A nanobody against a LytTR family regulator from Spirosoma

The target was a LytTR family transcriptional regulator from Spirosoma, possibly a single domain of it. Its binding site combined a helix, neighbouring strands and adjoining loops.

Target sequence: MFPVSTQEAAYFTIEDGLSCMITFDGRKLPLSQTLDVIEEQLDPHQFYRANRQYLIAFGAVKEVEPYYTRKLAVKLKSVKSETVFVSREKSTSFLHWLENR

Starting nanobody: DVQLQESGGGLVQAGGSLRLSCAASGSILNVISMGWWRQAPGKEREFVARIAMGYSTELADSVKGRFTISIDSAENTLALQMNRLKPEDTAVYYCFAIKRRLYWGQGTQVTVSS

Backbone model:
């Protein structure tokens, strides 16, 4: 059970060892569940597990750029303007998820 | 902004071939991903083929061995060679590109008669 609608969530992250929902309007809402558990509760068409630290909404993706050796840098629309990295191993899966609309 | 325009669609008999082209308004040499999705009547849009980061190609299992994707950098176009076409390949084919953002073409109709 999330404290607000998942439509308000820009991304989920780990901060100081605690899972947090970050809303599009910049609220940080601590959660008791791990990102693994949270991921299982979300619509995989709308959210992607970019790495161990980040679960991102499609609506939060602003821009995507190549990064270093076949990684991707994903710039988010959030108030914090986070950049989230996708490993070489996950890049194809991420691109497929991004394209599938 | 990248603008994409598909061409080469049409009506073809089963077993025939078509070559689709996608012309881009900006350089395609630095795109992260470029390729094709298709949408058949009554079905969700499905992946067909992509070229990612300039070198990696992927094809949907349903088209492997029959379709080939390529870039012509001199013409700044993406091509999809479609061989041994089947009625189930009938769809609107959409070109896409990711260059910082995702861009789509308007689509081109491919109809394969039995």
């Amino acid at each position: 059970m999330f404290p607000v609608s998942t439509q308000e969530a820009a991304y989920f992250t780990i901060e100081d060892g605690l899972s947090c929902m970050i809303t599009f309007d910049g609220r940080k809402l601590p959660l008791s569940q791990t990102l693994d558990v949270i991921e299982e509760q979300l619509d995989p068409h709308q959210f992607y597990r970019a790495n161990r630290q980040y679960l991102i909404a499609f609506g939060a993706v602003k821009e995507v750029e190549p990064y270093y050796t076949r990684k991707l840098a994903v710039k988010l629309k959030s108030v914090k303007s986070e950049t989230v990295f996708v490993s070489r191993e996950k890049s194809t899966s991420f691109l497929h998820w991004l394209e599938n609309r | 902004d990248v603008q994409l325009q598909e061409s080469g669609g049409g009506l073809v008999q089963a077993g025939g071939s078509l070559r689709l082209s996608c012309a881009a308004s900006g350089s395609i040499l630095n795109v992260i991903s470029m390729g094709w999705w298709r949408q058949a009547p009554g079905k969700e849009r499905e992946f067909v083929a992509r070229i990612a980061m300039g070198y990696s190609t992927e094809l949907a299992d349903s088209v492997k061995g029959r379709f080939t994707i390529s870039i012509d950098s001199a013409e700044n176009t993406l091509a999809l060679q479609m061989n041994r076409l089947k009625p189930e390949d009938t769809a609107v084919y959409y070109c896409f590109a990711i260059k910082r953002r995702l861009y789509w073409g308007q689509g081109t109709q491919v109809t394969v008669s039995s």

All structures and affinity changes here came from computation, and none was measured in an experiment. Residues were numbered sequentially along each chain, without an antibody scheme.

At the start, the binder's I32 in CDR1 lay between the target's strands and helix. Binder residues S33, W37, F47, R50 and F96 gathered around the target's helical H96 and E99, while R100 and R101 in CDR3 paired with target E63 on a strand. Each mutant of the binder was compared with the template, meaning the best design up to that point.

1. R50I, in CDR2, was expected to reduce affinity sharply. The arginine had packed against and hydrogen-bonded to target H96 and formed a salt bridge with E99. Isoleucine could supply neither polar interaction, which probably explained why the mutant had no reliable binding pose.

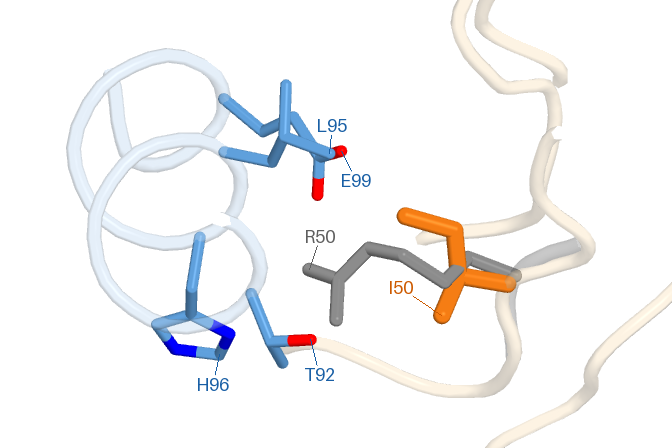
R50I overlaid on the earlier pose, with the old side chain gray, the new one orange and target T92, L95, H96 and E99 blue. The close-ups each come from a single predicted structure, whose polar contacts are dashed; some don't hold up in repeat predictions, and the text doesn't count them.

2. E58N, also in CDR2, was expected to enhance affinity, and it became the template. Glutamate had packed against and hydrogen-bonded to target T92, whereas asparagine only grazed it. Binder R100 also came near the like-charged target K75, so these contact changes did not explain the gain.

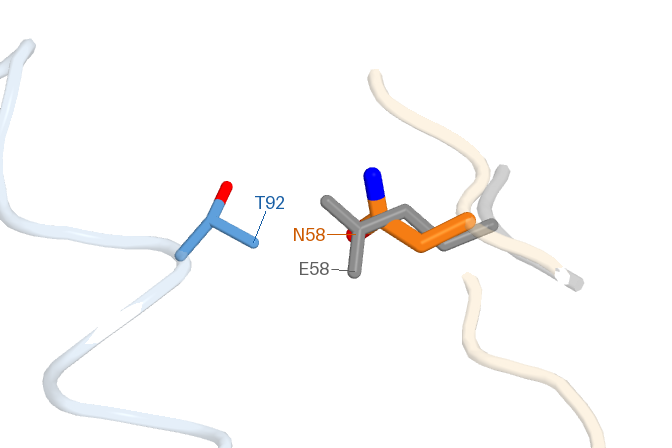
E58N beside target T92.

3. For R100S in CDR3, the prediction was a large reduction in affinity. In the template, arginine made salt bridges with target E63 and E65 and a backbone hydrogen bond with V64. Serine merely brushed the target's helix instead, suggesting that the charge had held this loop against the acidic strand.

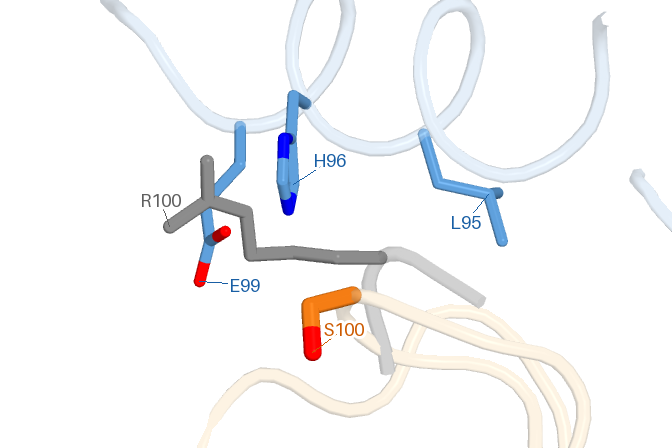
R100S near target L95, H96 and E99, with the old binder overlaid on the new pose.

4. Together, S33G, F96Q and R100N were expected to reduce affinity greatly. Binder S33 had hydrogen-bonded to target E99, F96 had packed against it, and R100 had gripped the acidic strand. No dependable pose emerged, and the loss could not be assigned to one substitution.

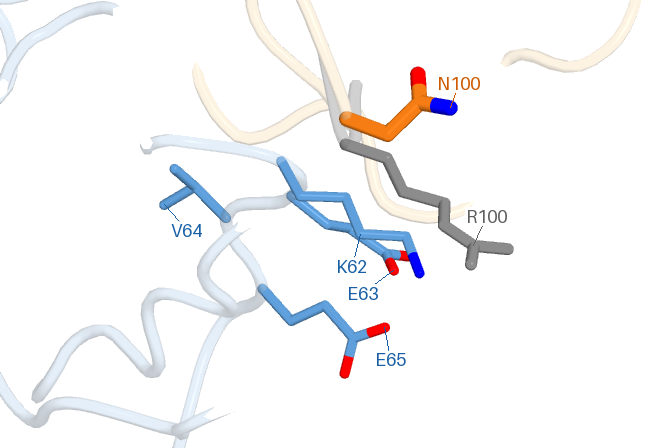
R100N with target K62, E63, V64 and E65.

5. M53F in CDR2 enhanced predicted affinity and was carried forward. Methionine had rested only on target R70, while phenylalanine also reached L72, S91 and L95. The broad ring seemed to fill the space between strand and helix better, and binder R100 gained packing against target E65.

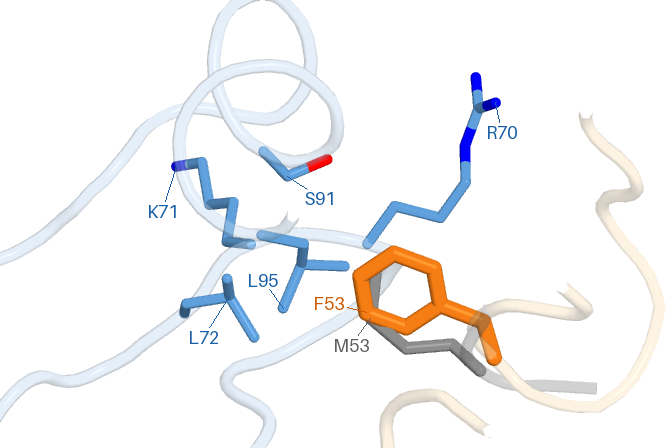
M53F among target R70, L72, S91 and L95.

6. I32L left expected affinity about the same, so the template stood. Leucine kept isoleucine's contacts with target V64, L72 and L95 but lost E65 and P66, and binder F53 slipped off target L95. Covering the three aliphatic residues was apparently enough.

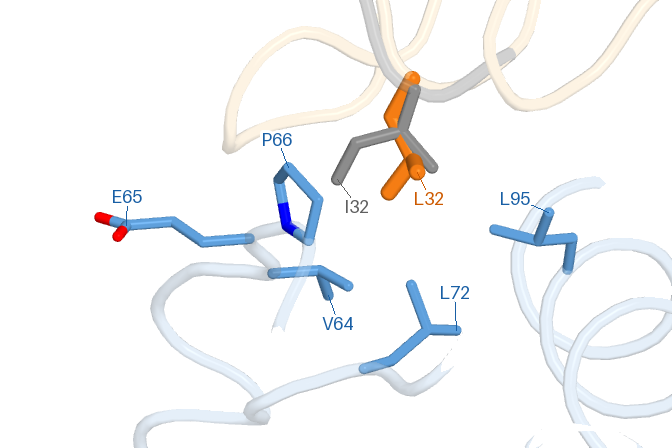
I32L against target V64, E65, P66, L72 and L95.

7. A mutant combining S33N, F53Y and R101F was expected to reduce affinity steeply, and it could not be placed with confidence. It altered a hydrogen-bonding partner of target E99, added a hydroxyl to the ring beside target L72, and removed a charge paired with target E63. Any of these might have contributed.

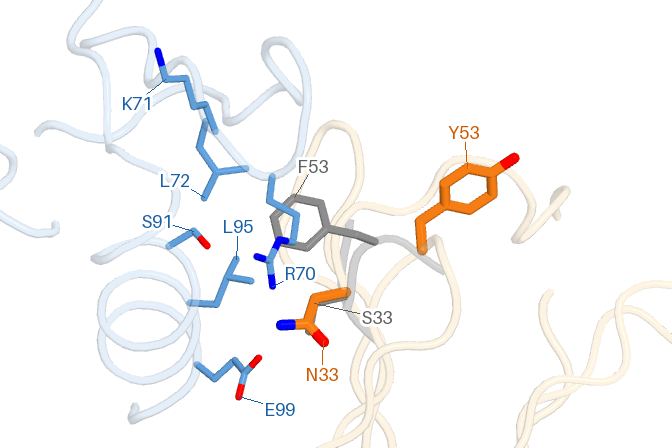
F53Y and S33N overlaid on the earlier pose, near target R70, L72, L95 and E99.

8. With I98Y in CDR3, affinity was expected to fall. Tyrosine kept the contact with target L98 and added V64. Despite other new contacts, binder I32 lost target L72 and L95, and binder R50 lost its hydrogen bond to target H96. The bulkier ring appeared to displace more useful interactions.

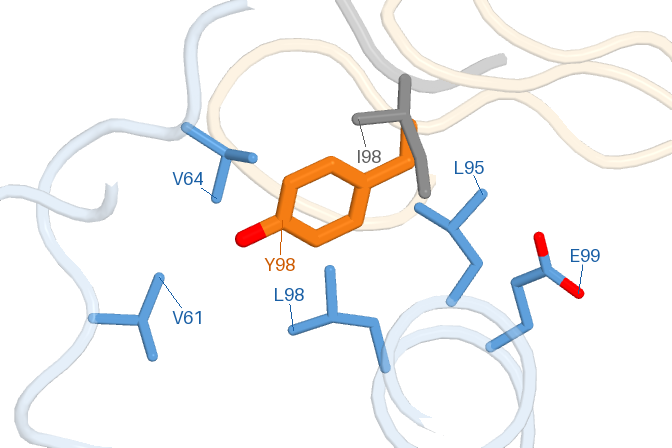
I98Y near target V64, L95, L98 and E99.

9. A52I, Y55G and K99I made no appreciable difference to predicted affinity and were not kept. In CDR2, I52 pressed against target T92 and L95, where alanine had only skimmed L95, and G55 gave up a faint touch on target T69 and R70. Binder position 99 made no lasting contact either way. Binder F53 traded target S91 and L95 for P66, so gains and losses may have cancelled.

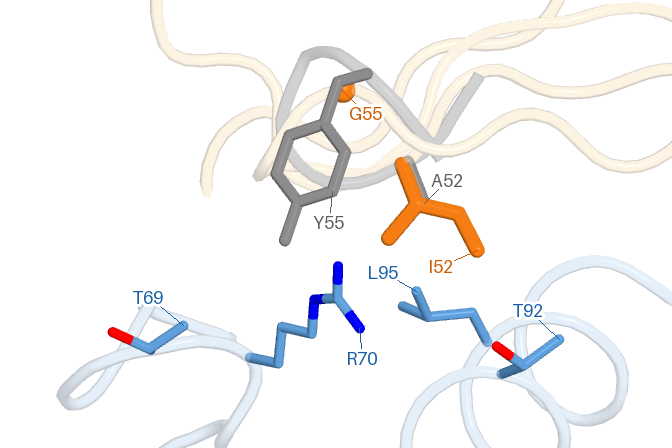
A52I and Y55G with target T69, R70, T92 and L95.

10. R50A was expected to reduce affinity severely. Alanine was too short to replace arginine's bonds with target H96 and E99, and no convincing pose remained. Since the larger isoleucine had fared similarly, the position probably needed arginine's charge and reach.

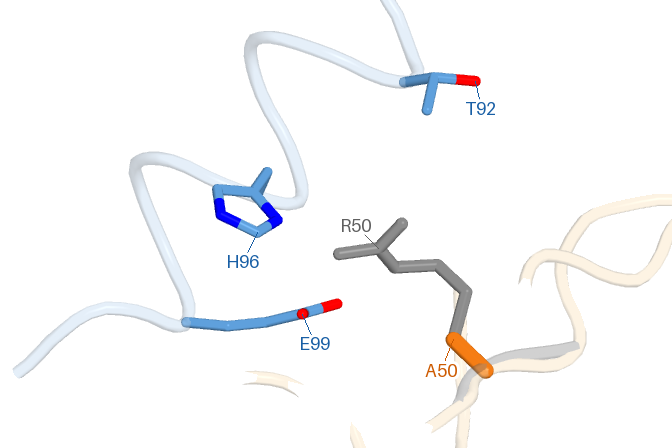
R50A overlaid on the earlier pose, beside target T92, H96 and E99.

11. Predicted affinity dropped far with I32V, R50Y and R101Y. The nanobody adopted a different pose, with Y50 meeting target E63, E65 and K75 instead of the helix, and Y101 lying on target T92. Binder V32 touched only target V64 and L98. Removing an arginine from each side of the interface plausibly cost it its orientation.

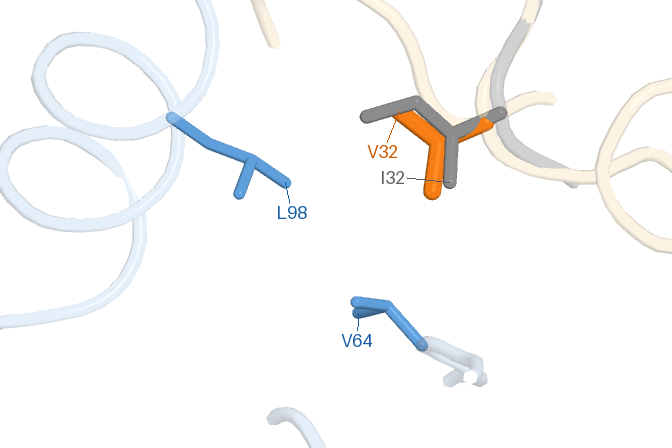
I32V near target V64 and L98, with the old binder overlaid on the new pose.

12. Y55R, R100Y and R101H were jointly expected to reduce affinity by a wide margin. The pose changed again: Y100 settled on target H96 and E99, H101 hydrogen-bonded to target T92, and R55 found no steady partner. Both salt bridges to target E63 were gone, consistent with their having anchored CDR3.

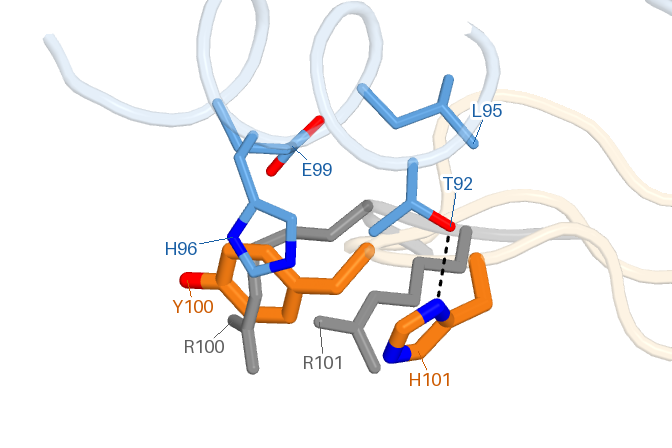
R100Y and R101H near target T92, H96 and E99, with the old binder overlaid on the new pose.

13. Combining S33T, R50A and F96A greatly reduced expected affinity. All three original side chains had contacted target E99, and the mutant had no trustworthy pose. R50A alone had already caused a large loss, so little could be learned about the other two.

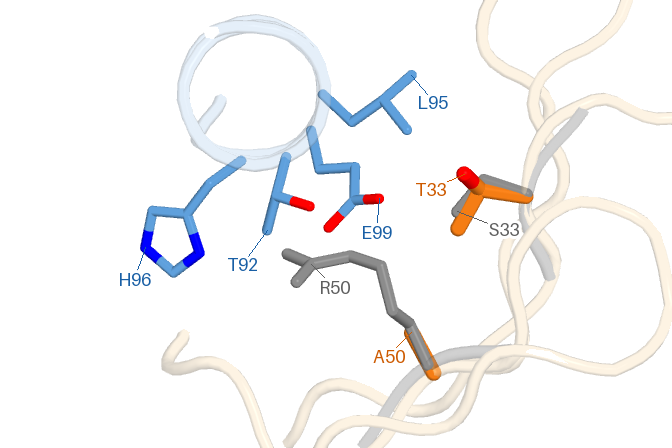
R50A and S33T overlaid on the earlier pose, near target L95, H96 and E99.

14. On its own, R101Y was expected to reduce affinity sharply. The arginine's salt bridge to target E63 was beyond a neutral tyrosine, and the pose became uncertain. The neighbouring binder R100 apparently could not compensate.

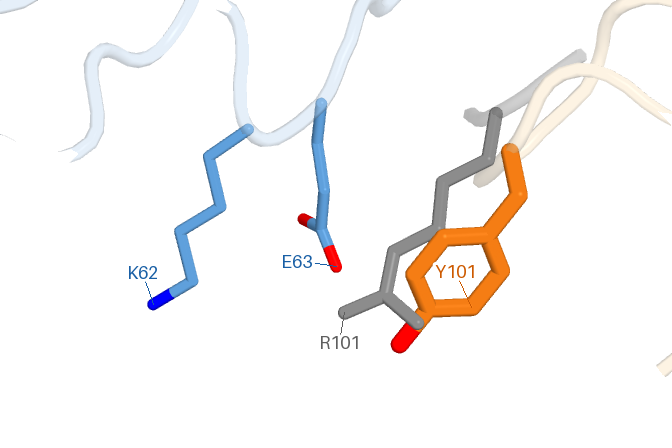
R101Y overlaid on the earlier pose, beside target K62 and E63.

15. I32N brought a large predicted loss of affinity, with no well-defined pose. Isoleucine had nestled among target V64, E65, P66, L72 and L95. Because the similarly sized leucine had been tolerated, the likely cost was burying a polar amide in this mostly hydrophobic patch.

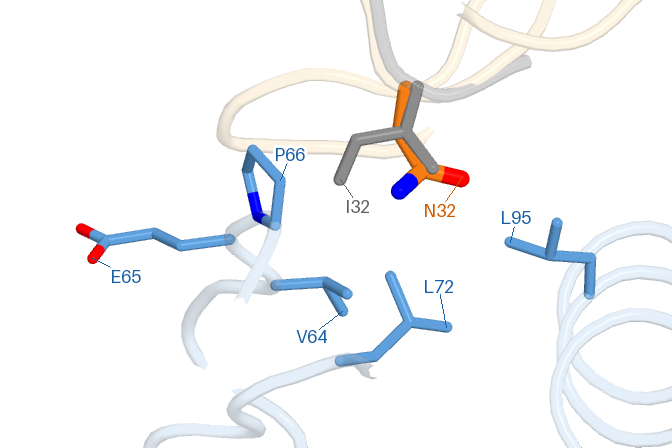
I32N overlaid on the earlier pose, among target V64, P66, L72 and L95.

16. S33A, G54H and S56I together were expected to enhance affinity, and all three entered the template. In CDR2, I56 packed against target R70, where serine had made no steady contact, while position 54 remained without a partner. Binder A33 lost the hydrogen bond to target E99 and most contact with L95, but binder I98 gained packing on target E99. The new packing may have outweighed these and other lost contacts, although no substitution was tested alone.

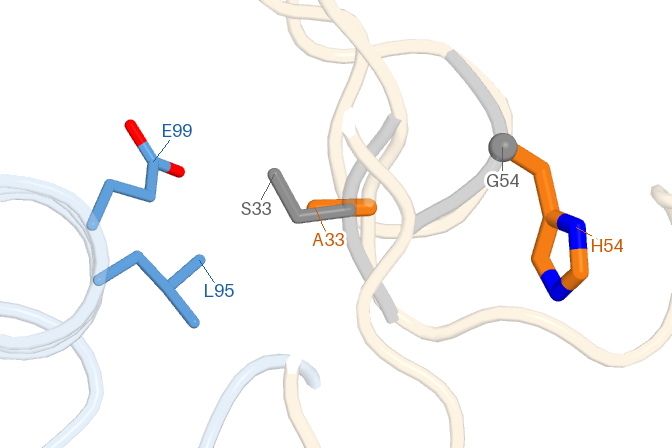
S33A and G54H with target L95 and E99.

17. The reversion N58E was expected to leave affinity essentially unchanged, and asparagine stayed. Both side chains only grazed target T92, and glutamate did not recover its original hydrogen bond. The earlier benefit of asparagine therefore seemed to depend on the surrounding sequence.

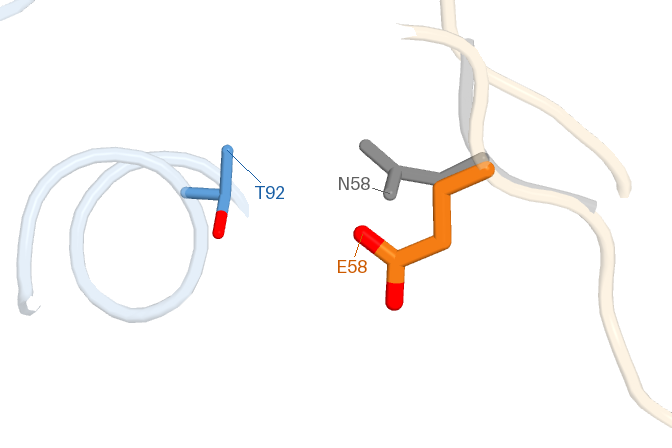
N58E beside target T92.

The best design was mutant 16, carrying S33A, M53F, G54H, S56I and E58N. Its interface was modelled with confidence, and its predicted affinity was far above that of the starting nanobody.

Final nanobody: DVQLQESGGGLVQAGGSLRLSCAASGSILNVIAMGWWRQAPGKEREFVARIAFHYITNLADSVKGRFTISIDSAENTLALQMNRLKPEDTAVYYCFAIKRRLYWGQGTQVTVSS

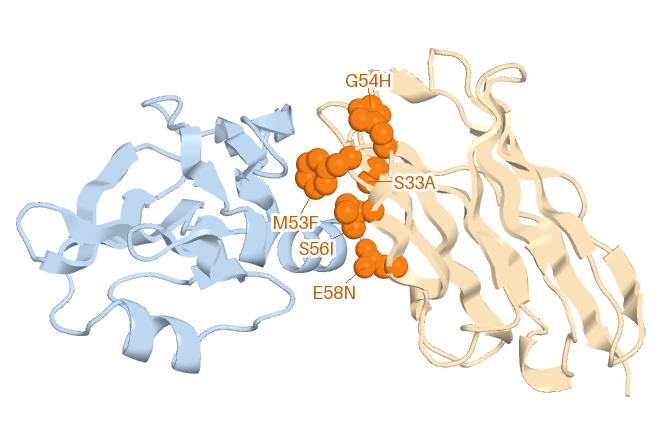
The final complex, with the target pale blue, the binder pale orange and side chains that differ from the start as orange spheres.

What, then, did this target want from a binder? The predictions favored positive charge on both sides of a hydrophobic centre. Binder R50 engaged target H96 and E99, surrounded by the binder's W37, F47, F96, I98, L102 and W104. Across the site, binder R100 and R101 paired with target E63. Between them, binder position 32 called for an aliphatic side chain, isoleucine or leucine, against target V64, L72 and L95.

The predictions also favored phenylalanine at binder position 53, against target R70, L72 and S91, and the binder's A33, H54 and I56 as a group. Hydrogen bonds from binder positions 33 and 58 appeared dispensable. The changes to avoid were replacing any of the three arginines, putting a polar residue such as asparagine at 32, and crowding position 98 with a ring as large as tyrosine's.